Student: The target is bacterial large ribosomal subunit protein uL29: MNAKEIRDRSDDELRKALGDLEEQLFKLRFQKSTGQIENPIKIREVRKDIARVLTVMGERQTEGSV

The starting antibody Fv, numbered sequentially along each chain, is: VH: QVQLQESGPGLVKPSETLSLTCTVSGGSISESNYLWGWIRQPPGKGLEWIGSINYKGTTDYNPSLKSRVTISVDTSKNQFSLKMNSMTAADTAVYYCARERVYQSSGPRGSYYRPFAYWGQGTLVTVSS VL: QSALTQPPSVSGAPGQRVAISCTGSSAFVGRHSFVHWYQQLPRTAPKLLIYGNDKRASGVPDRFSGSQSGTSASLVITGLQPEDEADYFCQSYDNYADYSVFGTGTKVTVL

Predicted structure:
């Protein structure tokens, strides 16, 4: 996902996206730990997307502080 | 009944490298659902995870120790090992080896966790000149 | 500055209930994290008590229980017995990084 795609989503859509990404990350970690062949770049990409979603969610909390 | 036993020197000089081996019996290190970890405990203090390895040699390390730690596995000997460079007095501790069991479930709330289910008895390593 | 903080000590009389908290950031204690608990008797290796927040390891009495809510996990011992006098450690895995951390530890004293 790119920054524009993330910023176009609602807070509820971002919470769902975060949950889906975290579930995907846990599945990939299991595959890595058990020696099932998995692409390490995919783990890195999922982590990047999680960080981007968390950043936008944090920015919205700051902007909404009135 | 899996059993783990640490072996190696009990005394290491400052700046030297610690080398420990864990021998696994009553089970196989080659099983895919397990990881093999090293944990240390300074006298009278808490537990610190050092790192873990699976049977294929994939490792995870404590970020604070990673620059001087190497964990390796020898499936033919049913053993895994720890090397830690540049030892100091702060590294004096009881060193444990342990087996982690990997858990996963599918579903809307996926789970991945790996508790340390079996521990060796520990070996004291003292860093002294 | 451990990522998982526990009270240094708790105490109780035989038969009483004690609770040990384990508190950390959402990276270690939260929706997708799992807290494990270990008992360490004097001069022995740690022993797994509770895993996956609330599951008892094989052979662990049902007077030991675990739970997690918000950014806090708890180990509860009911019917406290003299042999429960030990150090107790929580442990969790970072949700976003590949590393594990143990809590600061709690000494349980039986009066």
């Amino acid at each position: 996902m790119n920054a524009k795609e993330i910023r176009d989503r609602s807070d509820d859509e971002l919470r769902k996206a975060l949950g889906d990404l975290e579930e995907q990350l846990f599945k990939l970690r299991f595959q890595k730990s058990t020696g099932q062949i998995e692409n390490p770049i995919k783990i890195r990409e999922v982590r990047k997307d999680i960080a981007r979603v968390l950043t936008v969610m944090g920015e919205r909390q700051t902007e909404g502080s009135v | 009944q899996v059993q783990l036993q640490e072996s190696g020197p009990g005394l290491v000089k400052p700046s030297e490298t610690l080398s420990l081996t864990c021998t696994v019996s009553g089970g196989s290190i080659s099983e895919s659902n397990y990881l093999w970890g090293w944990i240390r405990q300074p006298p009278g203090k808490g537990l610190e995870w050092i790192g873990s390895i699976n049977y294929k040699g994939t490792t995870d390390y404590n970020p604070s120790l990673k620059s001087r730690v190497t964990i390796s596995v020898d499936t033919s000997k049913n053993q895994f090992s720890l090397k830690m460079n540049s030892m100091t007095a702060a590294d004096t501790a009881v060193y444990y080896c342990a087996r982690e069991r990997v858990y996963q479930s599918s579903g809307p709330r996926g789970s991945y966790y790996r508790p340390f289910a079996y521990w060796g008895q520990g070996t004291l390593v003292t860093v002294s000149s | 500055q451990s990522a998982l903080t526990q009270p240094p000590s708790v105490s109780g009389a035989p038969g009483q209930r004690v609770a040990i908290s384990c508190t950390g950031s959402s990276a270690f204690v939260g929706r997708h994290s799992f807290v494990h608990w270990y008992q360490q008797l004097p001069r022995t290796a740690p022993k797994l008590l509770i895993y996956g927040n609330d599951k008892r390891a094989s052979g662990v009495p049902d007077r030991f229980s675990g739970s997690q809510s918000g950014t806090s996990a708890s180990l509860v011992i009911t019917g406290l017995q003299p042999e429960d006098e030990a150090d107790y450690f929580c442990q969790s895995y970072d949700n976003y990084a590949d590393y594990s951390v143990f809590g600061t530890g709690t000494k349980v004293t039986v009066l």

Tutor: Every structure and outcome here is a computed prediction, not an assay measurement.

Student: What happens with heavy-chain P108E and Y112R?

Tutor: Both sit in CDR-H3. Pro108 only grazes target Glu23, while Tyr112 rests against target Phe26, Arg29, Phe30 and Ser33 and hydrogen-bonds to that serine. The variant underperforms the start badly in silico, so the start remains the baseline, our best design so far. No reliable pose emerges. Arginine may be a poor substitute for a ring lying among two phenylalanines and another arginine, but the glutamate could also contribute.

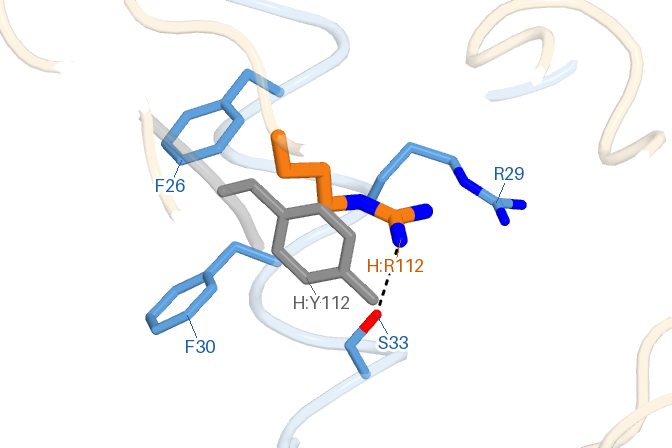
Heavy-chain Y112R, with the old side chain gray, the new one orange, and target Phe26, Arg29, Phe30 and Ser33 blue. Here and below, any dashes link polar atoms that lie close in one sampled model; only those that persist from model to model count as bonds in the text.

Student: What about heavy-chain S32T, K56T and G107N?

Tutor: Ser32 in CDR-H1 brushes target Ser33 and Thr34. Lys56 in CDR-H2 lies against target Gly35 and hydrogen-bonds to its backbone, and Gly107 in CDR-H3 has no steady contact. This trial underperforms by a wide margin and is dropped. With no dependable pose, the cause is uncertain: threonine may be too short to reach the target's loop, or CDR-H3 may need glycine's flexibility.

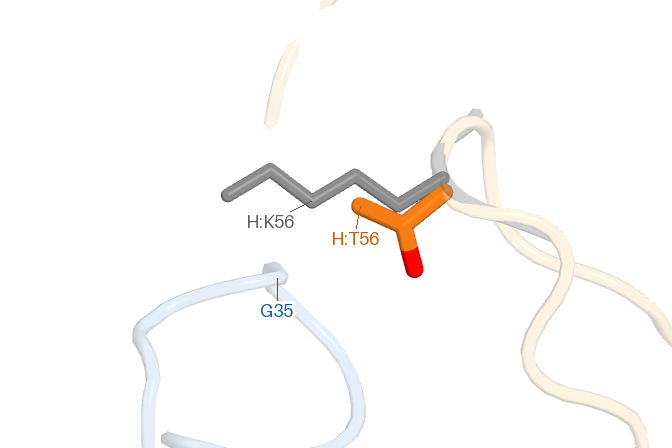
Heavy-chain K56T beside target Gly35, with the variant laid onto the baseline's pose.

Student: And heavy-chain Y112F with light-chain Y93N?

Tutor: Heavy-chain Tyr112 has its ring contacts and its bond to target Ser33, while light-chain Tyr93 in CDR-L3 leans on target Arg29. The pair roughly ties the baseline, which stays. Phe112 keeps the packing without the hydrogen bond, and Asn93 makes no steady contact. Two light-chain backbone bonds to target Arg29 disappear, while light-chain Tyr96 reaches target Leu25. The ring at heavy-chain 112 seems to matter more than its hydroxyl.

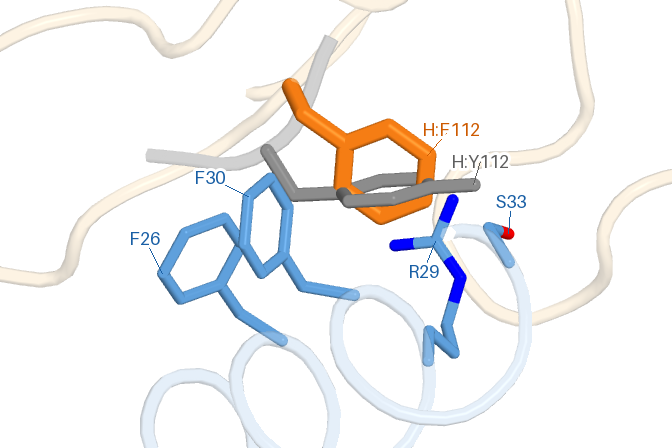
Heavy-chain Y112F among target Phe26, Arg29, Phe30 and Ser33.

Student: Suppose heavy-chain Y112F comes with heavy-chain S111G.

Tutor: Ser111 has no steady target contact, though it adjoins Tyr112 and its aromatic patch. This combination outperforms the baseline in silico and replaces it. Gly111 skims target Phe26, Phe112 retains the ring's packing, and light-chain Tyr96 again meets target Leu25. Glycine permits backbone angles that serine disfavors, so it may help the loop settle, although it is not tested alone.

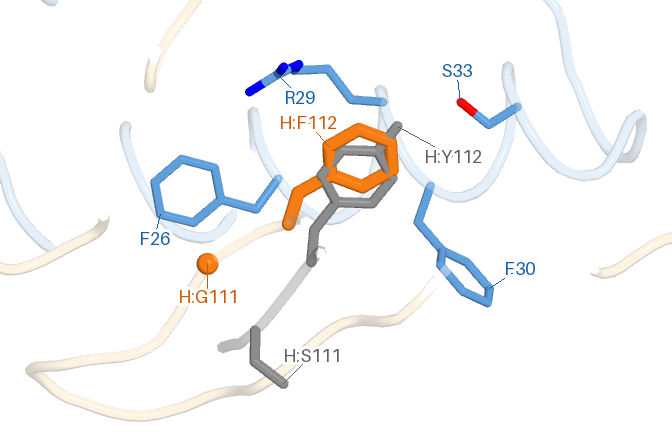
Heavy-chain Y112F and S111G with target Phe26, Arg29, Phe30 and Ser33.

Student: How do light-chain F28Y and N95F fare?

Tutor: Phe28 in CDR-L1 has no lasting contact, and Asn95 in CDR-L3 offers only a backbone hydrogen bond to target Arg29. The variant outperforms the baseline, and both mutations carry forward. Tyr28 touches and hydrogen-bonds to target Glu22. Phe95 keeps the backbone bond and spreads across target Glu22, Leu25 and Phe26. Nearby, light-chain Tyr96 gains contacts with target Arg29 and Arg47, though heavy-chain Asp60 loses its salt bridge to target Lys32. Covering the helix's nonpolar face plausibly helps, but the new hydroxyl may share the credit.

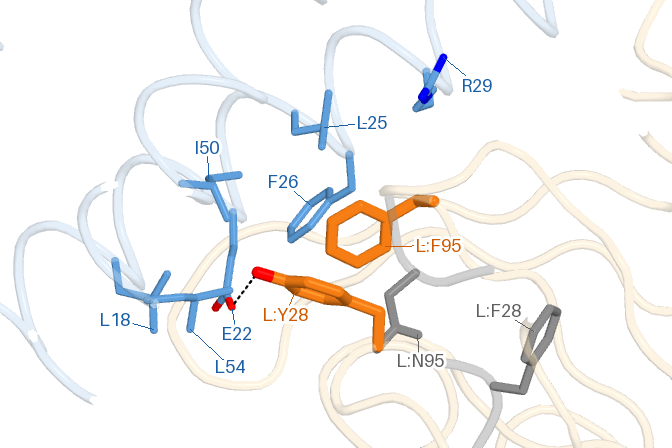
Light-chain N95F and F28Y with target residues including Glu22, Leu25, Phe26 and Arg29.

Student: What do heavy-chain S106T and G110P do?

Tutor: These CDR-H3 residues lie at the fringe, Ser106 grazing target Glu23 and Lys27, and Gly110 grazing target Phe26. The result is about level with the baseline, so neither is kept. Pro110 settles against target Glu23 and Phe26, while Thr106 has no steady contact. Added contact evidently need not improve a prediction.

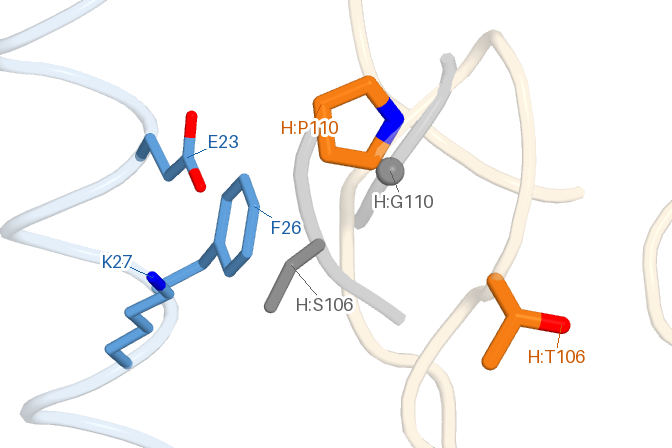
Heavy-chain G110P and S106T near target Glu23, Phe26 and Lys27.

Student: How about heavy-chain F112P with light-chain F95N?

Tutor: Heavy-chain Phe112 covers target Phe26, Arg29, Phe30 and Ser33, and light-chain Phe95 covers target Glu22, Leu25 and Phe26. In silico the pair underperforms, and the baseline holds. Pro112 no longer reaches target Ser33. Asn95 retains target Phe26 and the backbone bond to Arg29 but lets go of Glu22 and Leu25. Losing both aromatic rings probably leaves the helix less well covered, though their shares cannot be separated.

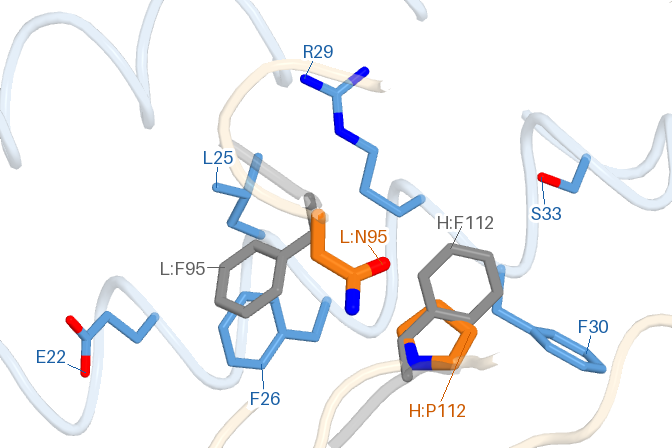
Heavy-chain F112P and light-chain F95N with target Glu22, Leu25, Phe26, Arg29, Phe30 and Ser33.

Student: What comes of heavy-chain S32T, Q104L and P108S?

Tutor: Ser32 brushes target Ser33 and Thr34, Gln104 in CDR-H3 lies against target Phe26, Lys27 and Phe30, and Pro108 now has no steady contact. This trial outperforms the baseline and takes its place. Each new residue has the same contacts as the old, so contacts alone don't explain the gain. Leucine may suit two phenylalanines and a lysine's hydrocarbon stem better than polar glutamine does, but no variant isolates it.

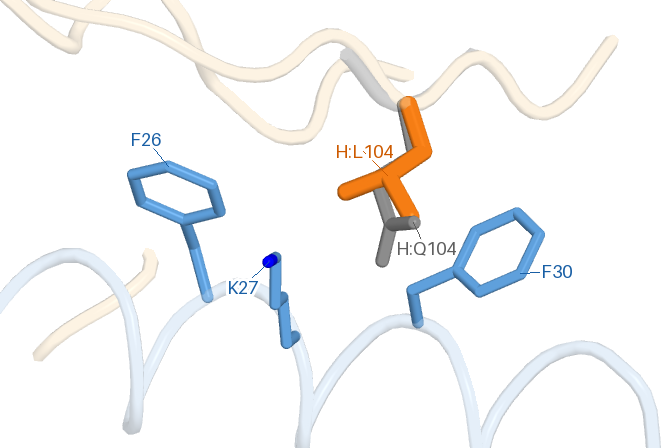
Heavy-chain Q104L against target Phe26, Lys27 and Phe30.

Student: And light-chain Y93E with Y96F?

Tutor: Tyr93 now only skims target Arg29. Tyr96 nestles against target Leu25, Arg47 and Ile50, with backbone hydrogen bonds to Arg29 and Arg47. The variant underperforms and is set aside. Glu93 finds no steady partner, and Phe96 keeps only the Ile50 packing and the Arg47 backbone bond. Gains elsewhere, including heavy-chain Asp60's salt bridge to target Lys32, don't compensate. The Tyr96 hydroxyl may help seat its ring, or the new charge may disturb the loop.

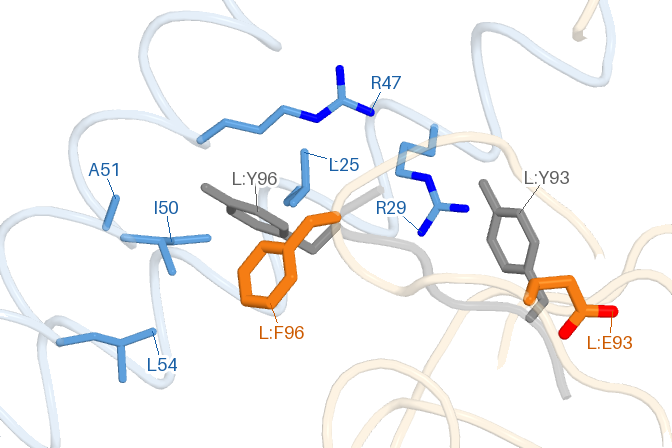
Light-chain Y96F and Y93E with target residues including Leu25, Arg29, Arg47 and Ile50.

Student: What if heavy-chain G110P is paired with light-chain A97T?

Tutor: Heavy-chain Gly110 lightly touches target Phe26, as light-chain Ala97 in CDR-L3 does target Arg29 and Arg47. The pair underperforms heavily, leaving the baseline unchanged. Pro110 rests on target Phe26, Thr97 remains marginal, and light-chain Tyr96 loses target Leu25. These small shifts hardly explain the drop. Since proline is tolerated alongside heavy-chain S106T, suspicion falls on branched threonine crowding CDR-L3, though that earlier trial has a different baseline.

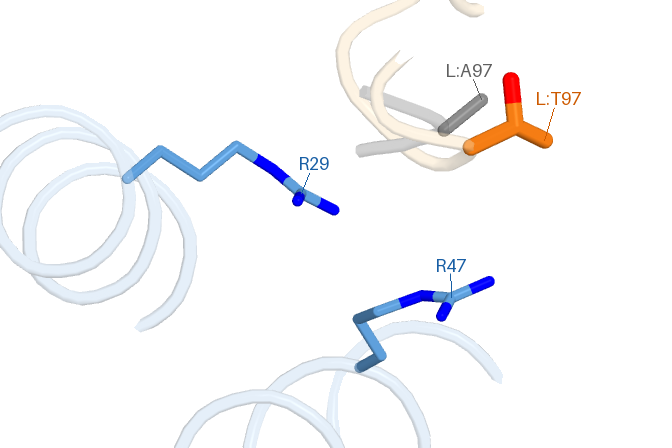
Light-chain A97T near target Arg29 and Arg47.

Student: What about heavy-chain T32S and light-chain F95N?

Tutor: Both restore starting residues. Heavy-chain Thr32 grazes target Ser33 and Thr34, while light-chain Phe95 spans target Glu22, Leu25 and Phe26. The baseline far outperforms this variant in silico and stays. Ser32 makes the same faint contacts, but Asn95 keeps only its backbone bond to target Arg29, and light-chain Tyr96 loses contacts with target Arg29 and Arg47. Both trials removing Phe95 do worse, suggesting that its ring anchors the loop, although each includes another mutation.

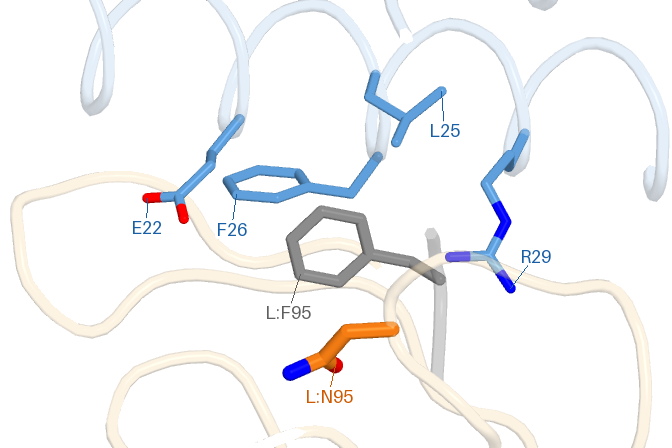
Light-chain F95N beside target Glu22, Leu25, Phe26 and Arg29.

Student: How do heavy-chain T58K, S106W and G110W turn out?

Tutor: Thr58 in CDR-H2 contacts target Lys32 and hydrogen-bonds to target Glu38. Ser106 skirts target Glu23 and Lys27, and Gly110 skirts target Phe26. Together the mutations underperform severely, and none is retained. The complex cannot be placed with confidence. Lysine might be repelled by target Lys32 despite the nearby glutamate, or two tryptophans might overfill the space around CDR-H3.

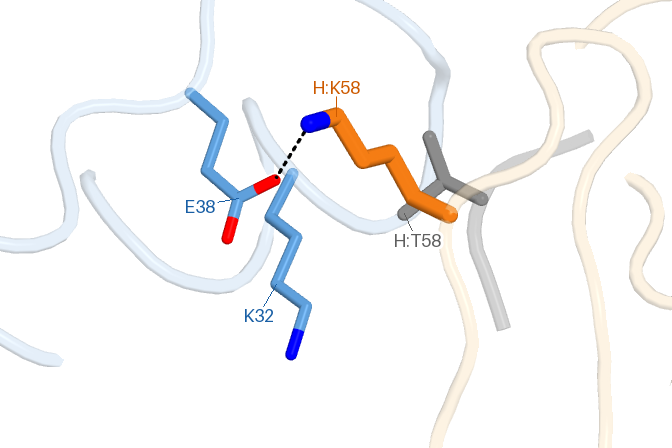
Heavy-chain T58K with target Lys32 and Glu38.

Student: And heavy-chain Y103W with light-chain Y93D?

Tutor: Heavy-chain Tyr103 in CDR-H3 just reaches target Phe30, and light-chain Tyr93 just reaches target Arg29. This variant underperforms, so the baseline stands. Both replacements stay peripheral, and Asp93 forms no salt bridge. Meanwhile, light-chain Tyr96 loses its packing with target Leu25 and Arg47 and its backbone bond to Arg29. Both acids tried at light-chain 93 accompany lost contacts at 96, whereas neutral asparagine does not. Negative charge there may unsettle CDR-L3, but neither acid is tested alone.

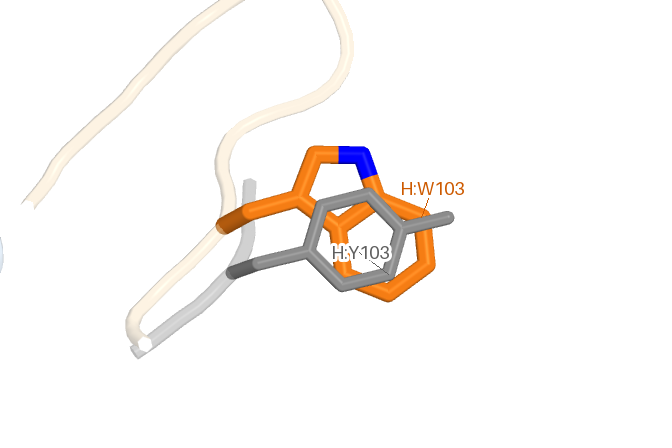
Heavy-chain Y103W, with no target residue close enough to be drawn.

Student: What happens with heavy-chain G111M plus light-chain F95Y and Y96W?

Tutor: Heavy-chain Gly111 skims target Phe26. Light-chain Phe95 and Tyr96 together cover target Glu22, Leu25, Phe26, Arg47 and Ile50. The trial underperforms sharply in silico and is discarded. There is no trustworthy pose to inspect. All three side chains grow, so crowding is plausible, as is a loss of glycine's flexibility.

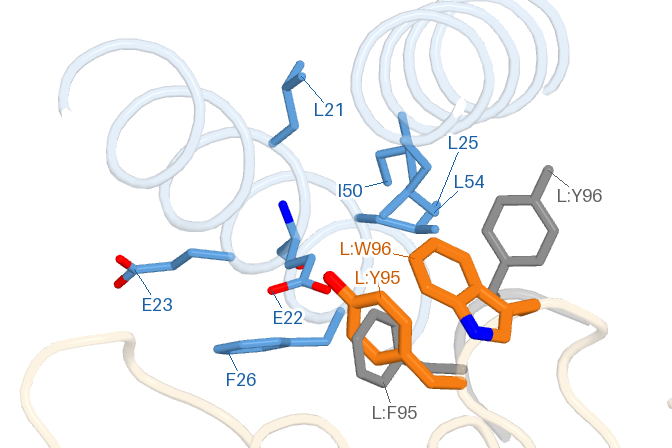
Light-chain Y96W and F95Y laid onto the baseline's pose, near target residues including Glu22, Leu25, Phe26 and Ile50.

Student: What about heavy-chain L35M and K56H with light-chain D98L?

Tutor: Heavy-chain Leu35 in CDR-H1 touches target Ser33, and heavy-chain Lys56 bonds to the backbone of target Gly35. Light-chain Asp98 in CDR-L3 forms salt bridges with target Arg29 and Lys32. By a large margin, the variant underperforms, and the baseline remains. Met35 and His56 preserve their predecessors' contacts. Leu98 still lies against target Arg29 but cannot form either salt bridge, and light-chain Tyr96 loses packing with target Leu25 and Arg47. The lost charge pairing is the likeliest cause, though it is not isolated.

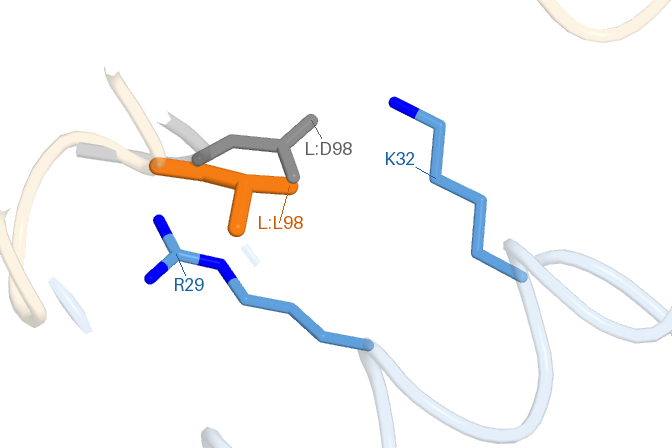
Light-chain D98L with target Arg29 and Lys32.

Student: Which design is best overall?

Tutor: The one carrying heavy-chain S32T, Q104L, P108S, S111G and Y112F with light-chain F28Y and N95F. It far outperforms the start in silico, and its interface is predicted with moderate confidence. Its sequence is: VH: QVQLQESGPGLVKPSETLSLTCTVSGGSISETNYLWGWIRQPPGKGLEWIGSINYKGTTDYNPSLKSRVTISVDTSKNQFSLKMNSMTAADTAVYYCARERVYLSSGSRGGFYRPFAYWGQGTLVTVSS VL: QSALTQPPSVSGAPGQRVAISCTGSSAYVGRHSFVHWYQQLPRTAPKLLIYGNDKRASGVPDRFSGSQSGTSASLVITGLQPEDEADYFCQSYDFYADYSVFGTGTKVTVL

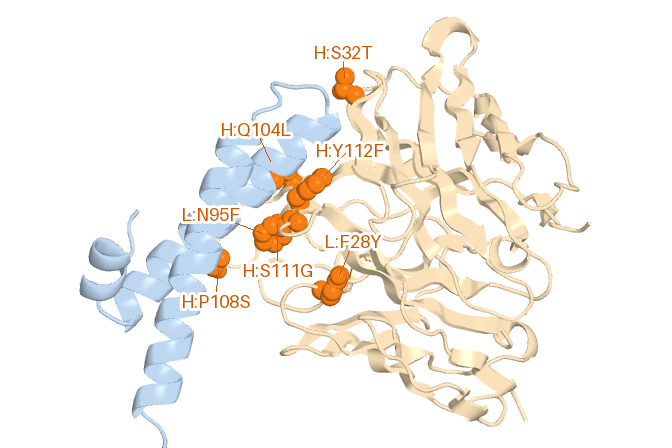
The whole final complex, with the target pale blue, the binder pale orange, and side chains that differ from the start as orange spheres.

Student: So what does this target want from a binder?

Tutor: The predictions favor nonpolar cover for the helical face bearing target Leu25, Phe26 and Phe30. Phenylalanines at heavy-chain 112 and light-chain 95 supply it, along with aliphatic heavy-chain Val102 and Leu104. Light-chain Tyr96 extends that cover to target Arg47 and Ile50.

Around this patch, they favor well-placed polar partners: acidic light-chain Asp98 for target Arg29 and Lys32, heavy-chain Thr58 for target Glu38, and heavy-chain Asn54 and Lys56 for the target backbone at Lys32, Ser33 and Gly35. Small residues appear to suit heavy-chain 111 and light-chain 97.

Because the mutations come in groups, the cautions are inferences. The predictions argue against stripping the central aromatic rings, removing the charge at light-chain 98, adding an acid at light-chain 93, placing positive charges beside target Arg29 or Lys32, and loading the CDR3 loops with tryptophan.